User: Which surface of the target does this binder cover? The target is vacuolar protein sorting-associated protein 26A from flowering plants, and the binder is a 74-residue miniprotein.

Target: MNYLLGAFKPACNISITFTDGKNRKQVPTKKDNGQIVMNPLFQSQETIAGKINIEPYQGKKVEHNGVKVELLGQIEMYFDRGNFYDFTSLVREIDVPGEIYERKTYPFEFSSVEMPYETYNGVNVRLRYVLKVTVTRGYAGSIVEYQDFVVRNYVPLPPINNSIKMEVGIEDCLHIEFEYNKSKYHLKDVILGKIYFLLVRIKIKNMDLEIRRRESTGAGANTHVETETLAKFELMDGAPVRGESIPVRVFLTPYDLTPTHKNINNKFSVKYYLNLVLVDEEDRRYFKQQEITLYRLKEETS

Starting binder: DDSEEDKEKVKELFEELVEAKRNGDAESFAEIRKKLAKEFGIYIYEDKNGNFTFVIPDKAYEEIAMEFLDLLNE

The two are predicted to dock like this:
């Protein structure tokens, strides 16, 4: 019986080539098995076009009830694996019922595709884009081939990007100000700031600045939240002097960051925070969290 | 054990705290803050801009506090 499942191998090879061929930028993606594969990169409003090649294996022909290609944008919630929510579904029927007895090539085109959400692979959710080619058959079962692709959406520099002041304040006990240069940072940006110790009447052992990512899925009482500390920087080891300031310079390039994703298709959000943590000599933890917005900057041509 | 019961109670109080804020129930909000401080040593301070600072006595409460801090700042 196990060999019967293997005996239903497809009668043909299906391959997909894109119009711009090798000139299409490829990006590495990680499969569930840990394997790294290269997938083509697109942006929203691009035309996704190319050719589908169907080649019967030697001595075979393919009798079919139609050939179609689908462009699918899908969200999969990991508590419900295998069930994809299609937020985009475009179909082209590229052949009518008939036979394929030698290599056959089909052009396809999806013009100016609206893809407002980026590809995302998270802890409890993923958002993917795929081309799905289906050769529909009767008793033999359909032959299906998938081609994943990656969507990243690039934006210009924000026109307004004011500095932010975060205060850690406990009346008559602690007053620290952290002033940093922007509310919005691109994924390879540098956070520049300064910490001012205006009042410190507690004995501080150390202070850290953290970058945290918070993935939220679901709604209401069924919300699942995963928080990950992406980076932790020791700003101070030991007690500060009143009036002291500490410069802060954090390079974002080394971290595997995504843009901020706010309420994607009413299914999930990904938010980023700066978290200032002080630990006193009694191991009490004083913290304050401030959201920052991350975005993917459009690279300028010279 | 007692630490797991305390964490569950703290979670319930934070849920009530967020609900009180969403409903504009300042009296309940203040009462719950007082309860967190008195019973669990968890202090929540609001600055002049409406942003919150948390003080927690045990790292075990940190993830719970982080979850609800975002909701309180909405």
């Amino acid at each position: 019986m196990n060999y019967l499942l293997g005996a239903f191998k497809p009668a043909c090879n299906i391959s997909i080539t894109f119009t711009d061929g090798k000139n299409r930028k490829q990006v590495p993606t990680k499969k569930d098995n840990g394997q790294i594969v290269m997938n083509p990169l697109f942006q929203s409003q691009e035309t996704i076009a190319g050719k589908i090649n169907i080649e019967p294996y030697q001595g075979k022909k393919v009798e079919h009830n139609g050939v179609k290609v689908e462009l699918l944008g899908q969200i999969e919630m990991y508590f419900d694996r295998g069930n994809f929510y299609d937020f985009t579904s475009l179909v082209r029927e590229i052949d009518v019922p008939g036979e394929i007895y030698e290599r056959k090539t089909y052009p396809f085109e999806f013009s100016s595709v609206e893809m407002p959400y980026e590809t995302y692979n998270g802890v409890n959710v993923r958002l993917r884009y795929v081309l799905k080619v289906t050769v529909t058959r009767g008793y033999a079962g359909s032959i299906v081939e998938y081609q994943d692709f990656v969507v990243r959406n690039y934006v210009p520099l924000p026109p307004i990007n004011n500095s932010i002041k975060m205060e850690v304040g406990i009346e008559d006990c602690l007053h620290i100000e952290f002033e940093y240069n922007k509310s919005k940072y691109h994924l390879k940006d540098v956070i520049l700031g300064k910490i001012y110790f205006l009042l410190v009447r507690i004995k501080i052992k150390n202070m850290d600045l953290e970058i945290r990512r918070r993935e939220s899925t679901g709604a209401g009482a069924n919300t699942h939240v995963e928080t990950e500390t992406l980076a932790k920087f020791e700003l101070m080891d030991g007690a500060p002097v009143r009036g002291e300031s500490i410069p802060v310079r954090v390079f974002l390039t080394p971290y595997d960051l995504t843009p901020t994703h706010k309420n994607i298709n009413n299914k999930f959000s990904v938010k980023y925070y700066l978290n200032l943590v002080l630990v006193d000599e009694e191991d009490r933890r004083y913290f304050k969290q401030q959201e920052i917005t991350l975005y993917r900057l459009k690279e300028e041509t010279s | 054990d007692d630490s797991e019961e305390d964490k569950e109670k703290v979670k319930e109080l934070f849920e009530e705290l967020v609900e009180a804020k969403r409903n504009g129930d300042a009296e309940s909000f203040a009462e719950i803050r007082k309860k967190l401080a008195k019973e669990f040593g968890i202090y929540i301070y609001e600055d002049k801009n409406g942003n919150f600072t948390f003080v927690i006595p045990d790292k075990a409460y940190e993830e719970i506090a982080m979850e609800f801090l975002d909701l309180l700042n909405e």

Reply: It covers the edge and one face of a β-sheet. The binder's second strand pairs with target R285 and F287, while its third helix lies across F287 and nearby charged side chains. All structures and binding changes here come from a model's assessment of each predicted interface, not from measurement. Each mutant is built on and compared with the baseline, the best design so far.

User: Binder M66 rests against target R212, N275 and F287, and binder D70 bonds with target K271 and Y273. Is binding impaired by M66→K/D70→A?

Reply: No, it's predicted to be preserved, and the baseline stays. K66 forms a salt bridge with target E210, while A70 touches Y273 but loses both bonds. Gain and loss may cancel.

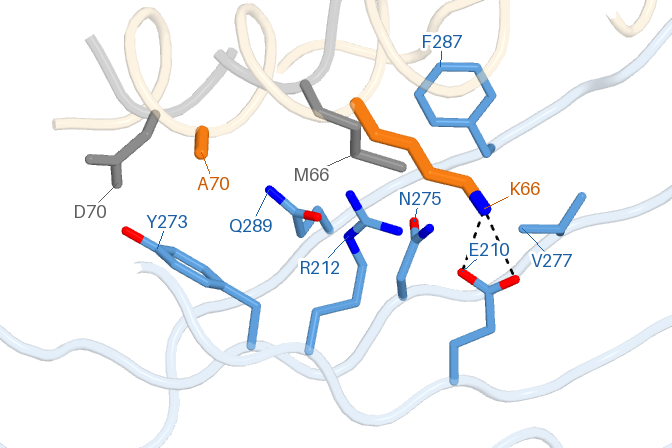
M66→K/D70→A, with old side chains gray, new ones orange, and target residues including E210, R212 and Y273 blue. Each close-up shows one of several predicted models, with close polar atoms joined by dashes; a bond that most other predictions lack is treated as absent in the text.

User: Binder F52 grazes target K288, M66 touches target F287, and F68 has no steady contact. Does F52→W/M66→Y/F68→D bind more poorly, as my colleague thinks?

Reply: Yes, predicted binding is far poorer. The mutant cannot be placed reliably, so no contacts explain the loss.

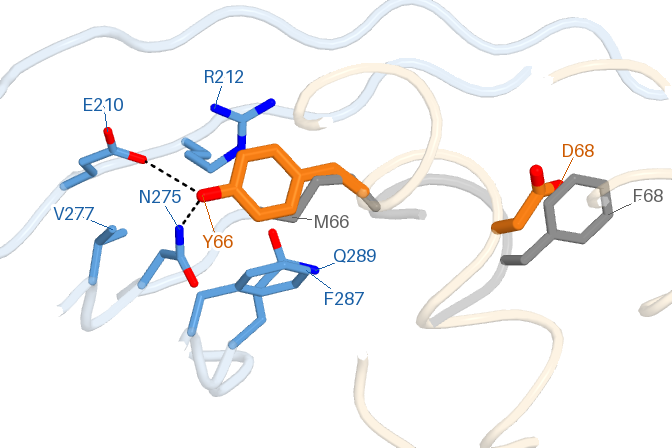
M66→Y and F68→D near target R212, N275 and F287.

User: Binder Y45 and V55 lean on target I170 and Y286, respectively. Is Y45→L/V55→G a weaker or stronger partner?

Reply: Much weaker, the prediction suggests, with no dependable binding geometry. Glycine may loosen the pairing strand, but neither replacement is tested alone.

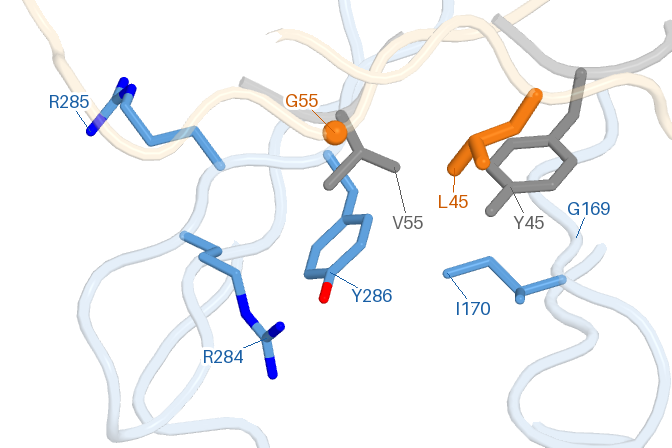
Y45→L/V55→G beside target I170 and Y286.

User: In the third helix, M66 meets target F287, E67 has a backbone hydrogen bond with target R214, and F68 lacks a partner. What's the effect of M66→L/E67→Y/F68→Q?

Reply: Negative, and strongly so in the model. The complex is too uncertain to show why.

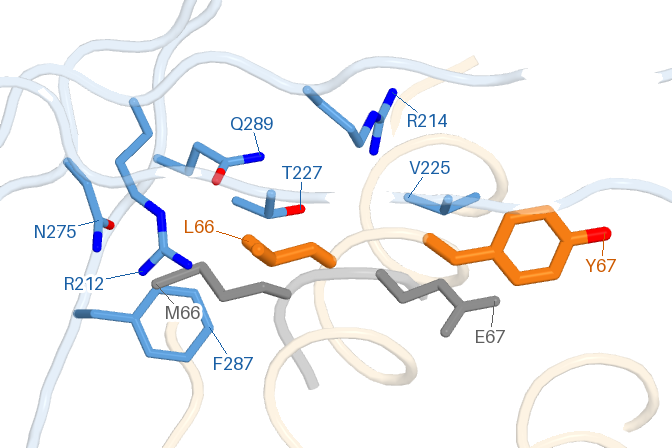
M66→L and E67→Y with target R212, R214 and F287.

User: Binder T53, on the second strand, brushes the target around G169 and F287, while E67 bonds with target R214. Does T53→K/E67→S impair binding?

Reply: Yes, predicted binding is badly impaired. No trustworthy arrangement emerges, leaving the cause open.

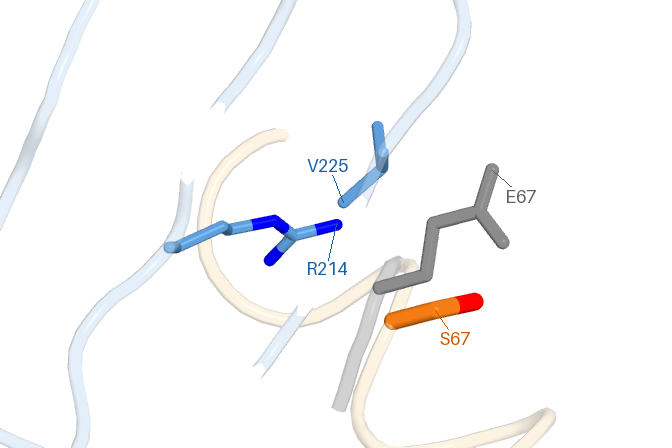
E67→S, overlaid on the earlier design's pose, near target R214 and V225.

User: Binder I56 pairs its backbone with target R285 and presses against R285 and F287. My colleague expects I56→A to bind more poorly. Is that so?

Reply: No, it's predicted to bind more strongly and becomes the baseline. A56 keeps the backbone bond, and binder T53 gains a hydrogen bond to the backbone of target G169. A smaller side chain may let the strand settle better.

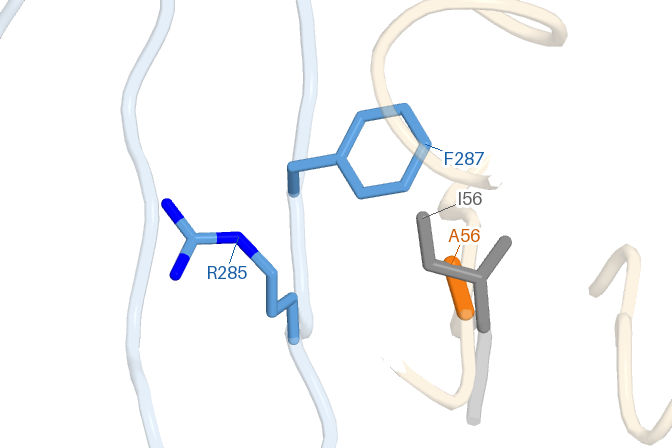
I56→A beside target R285 and F287.

User: Binder Y43, on the first strand, has no steady contact, and M66 still lies against target R212, N275 and F287. Is Y43→E/M66→K weaker or stronger?

Reply: Stronger, it appears from the model, so both replacements carry forward. E43 forms a salt bridge with target R284, and K66 with target E210, despite nearby R212. Charge pairing plausibly helps, though neither replacement can take sole credit.

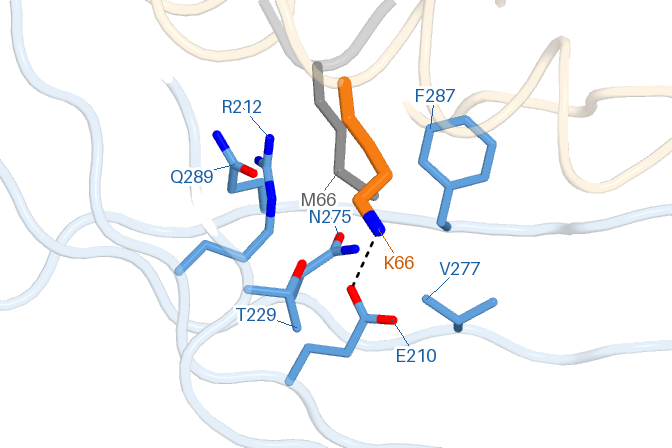
M66→K among target E210, R212 and F287.

User: Binder E43 now pairs with target R284, and loop residue K59 rests on target R285. What's the effect of E43→Q/K59→S?

Reply: Negative, by a large predicted margin. Q43 loses the salt bridge, S59 only skims target D283 and R285, and the bond from binder T53 disappears. These losses probably outweigh a new contact between binder L71 and target R214.

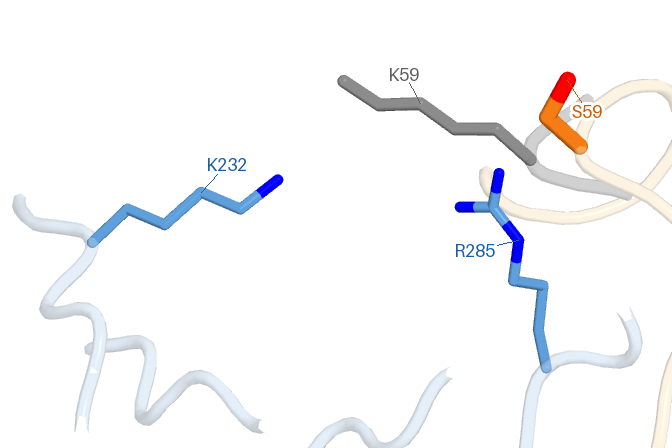
K59→S near target K232 and R285.

User: Binder E43 and Y45 engage target R284 and I170, while E67 now just brushes target R212 and R214. Is binding impaired by E43→M/Y45→K/E67→I?

Reply: Yes, severely in the prediction, which finds no reliable placement. Losing a charge pair and an aromatic contact could contribute.

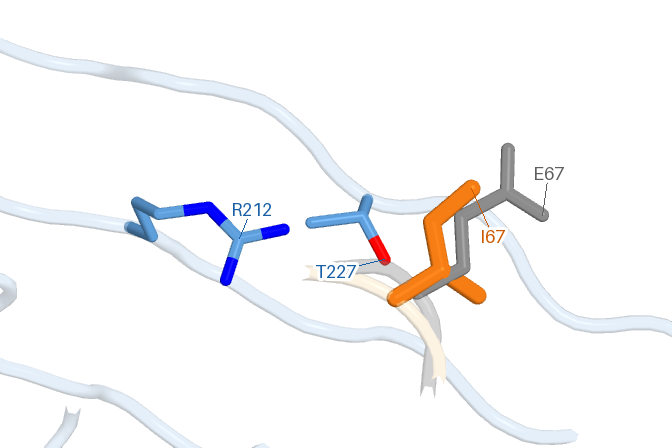
E67→I, overlaid on the earlier design's pose, near target R212 and T227.

User: Binder N73, at the third helix's end, lightly touches target Q289. Is my colleague correct that N73→I binds more poorly?

Reply: No, computed binding is comparable, and the baseline stands. Binder N51 gains contact with target K288, but I73 still only grazes Q289, which may be why little changes.

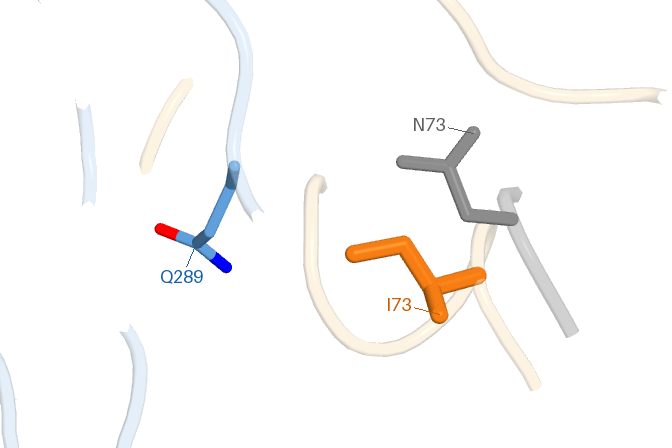
N73→I beside target Q289.

User: Binder E62 forms a salt bridge with target R285 and contacts V277 and F287, while binder E43 and Y45 meet target R284 and I170. Is E43→S/Y45→K/E62→N a weaker or stronger partner?

Reply: Far weaker, the model suggests, without a credible docking position. Removing acids that face target arginines is one possible cause.

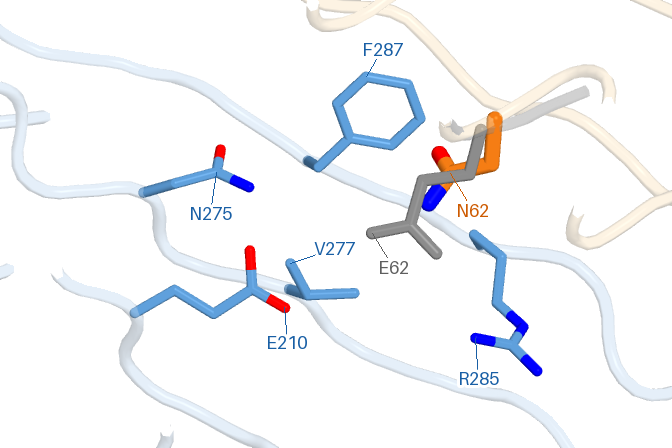
E62→N, overlaid on the earlier design's pose, near target V277, R285 and F287.

User: Binder F54 meets target F287 through both backbone pairing and packing. What does F54→Y do to binding?

Reply: Neutral, as predicted, so it isn't kept. Y54 preserves both interactions, suggesting the hydroxyl adds little. Binder E43 loses its salt bridge, so that pair may be dispensable.

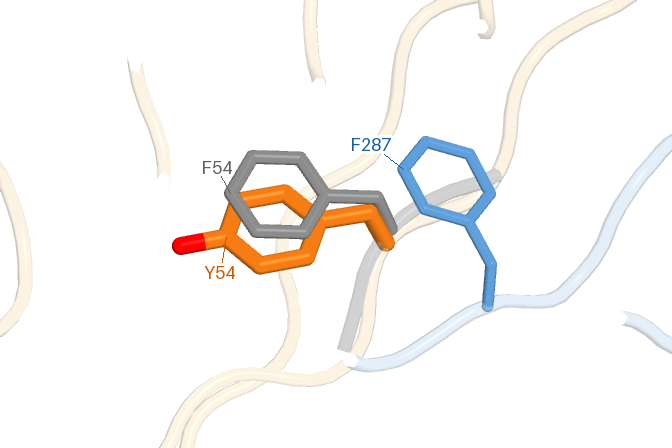
F54→Y against target F287.

User: Binder D47 and K66 form salt bridges with target K288 and E210, and V55 touches target Y286. Does D47→E/V55→I/K66→I impair binding?

Reply: Yes, modelled binding drops sharply. I55 additionally reaches target I170 and R284, but both salt bridges vanish, which may matter more.

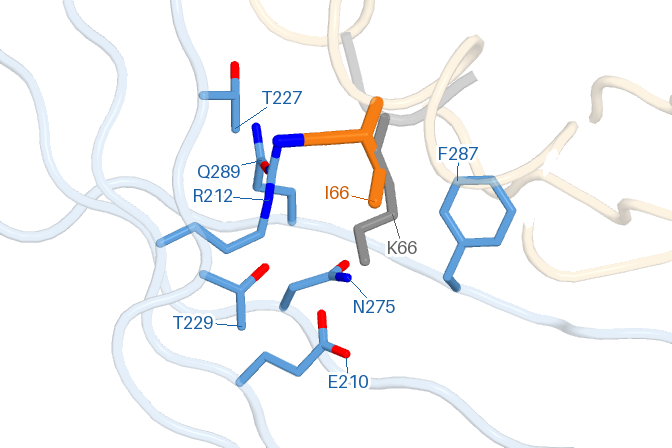
K66→I among target E210, R212 and F287.

User: Besides pairing with target E210, binder K66 lies against target R212 and F287. My colleague thinks K66→W binds more poorly. Do you agree?

Reply: No, expected binding is comparable, and K66 stays. W66 spreads across target R212, R214, T227, Y273, N275 and Q289, and this broader packing may offset the lost salt bridge.

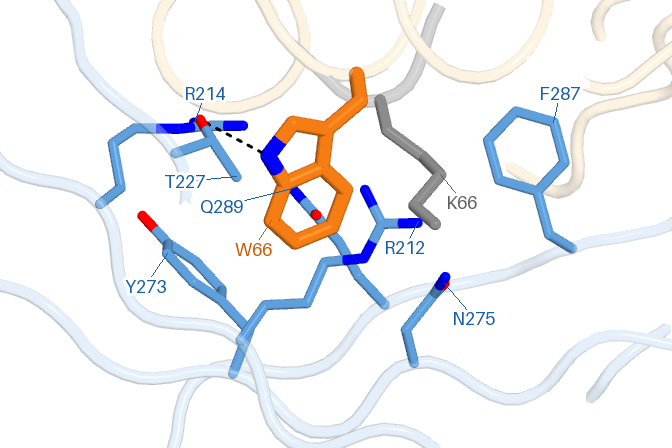
K66→W with target R212, R214, Y273 and Q289.

User: Binder F52 skims target K288, F54 pairs with target F287, and helix residue I64 has no lasting contact. Is F52→P/F54→V/I64→T weaker or stronger?

Reply: Stronger, by prediction, and it becomes the baseline. V54 keeps the pairing and packing, while binder N51 and N73 gain hydrogen bonds with target K288 and Q289, although T53 loses its own. Proline may reshape the strand's start, and valine suits strands, but their contributions aren't separated from that of T64.

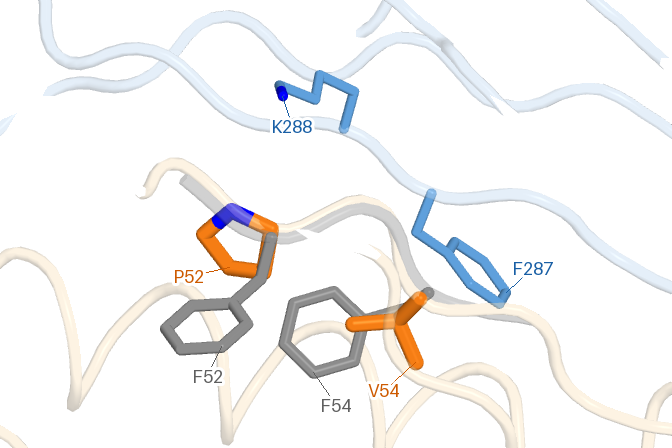
F54→V and F52→P beside target F287 and K288.

User: Binder S3 has no steady contact, Y45 sits on target I170, and loop residue D58 brushes target D283 and R285. What's the effect of S3→T/Y45→H/D58→G?

Reply: Neutral in the model, leaving the baseline unchanged. H45 still meets I170, G58 pairs its backbone with D283, and binder T53 regains its bond. The contacts don't explain why no benefit follows.

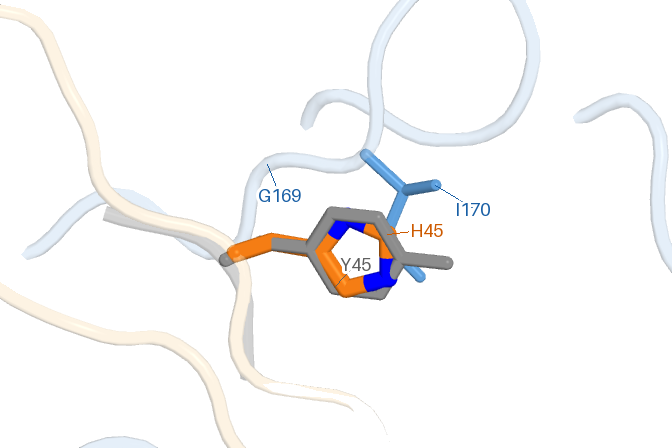
Y45→H near target G169 and I170.

User: Which design is best overall?

Reply: The one carrying Y43→E/F52→P/F54→V/I56→A/I64→T/M66→K. Its predicted binding is far better than the starting binder's, and its interface is confidently modelled.

Sequence: DDSEEDKEKVKELFEELVEAKRNGDAESFAEIRKKLAKEFGIEIYEDKNGNPTVVAPDKAYEETAKEFLDLLNE

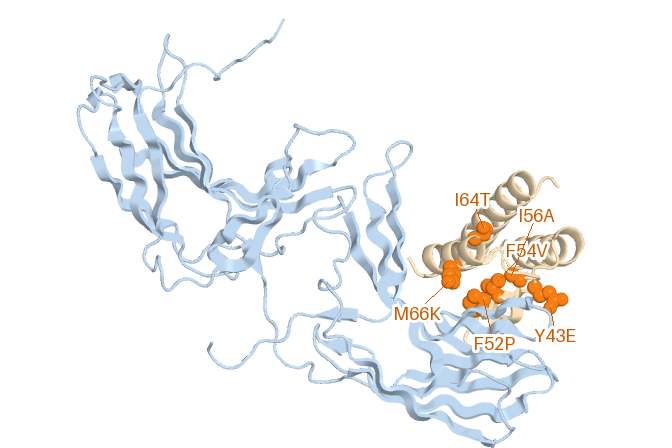
The whole final complex, with the target pale blue, the binder pale orange, and side chains that differ from the start as orange spheres.

User: What does this target want from a binder?

Reply: The predictions favor a strand whose backbone pairs with target F287 and R285 through binder positions 54 and 56. Bulk seems unnecessary there: valine serves at 54, and alanine beats isoleucine at 56. Around this strand, binder Y45 and V55 cover target I170 and Y286, while binder A65 and L69 give F287 nonpolar neighbors.

They also favor complementary charges: binder D47 for target K288, E62 for R285, and E63, D70 and E74 for R212 and R214. Position 66 accepts lysine reaching target E210, or tryptophan packing broadly. Glutamate at 43 is worth keeping, though its salt bridge is absent from the final model.

Avoid glycine at 55, losing the ring at 45, and stripping several salt bridges at once. These cautions are inferences, since each comes from mutants with multiple replacements.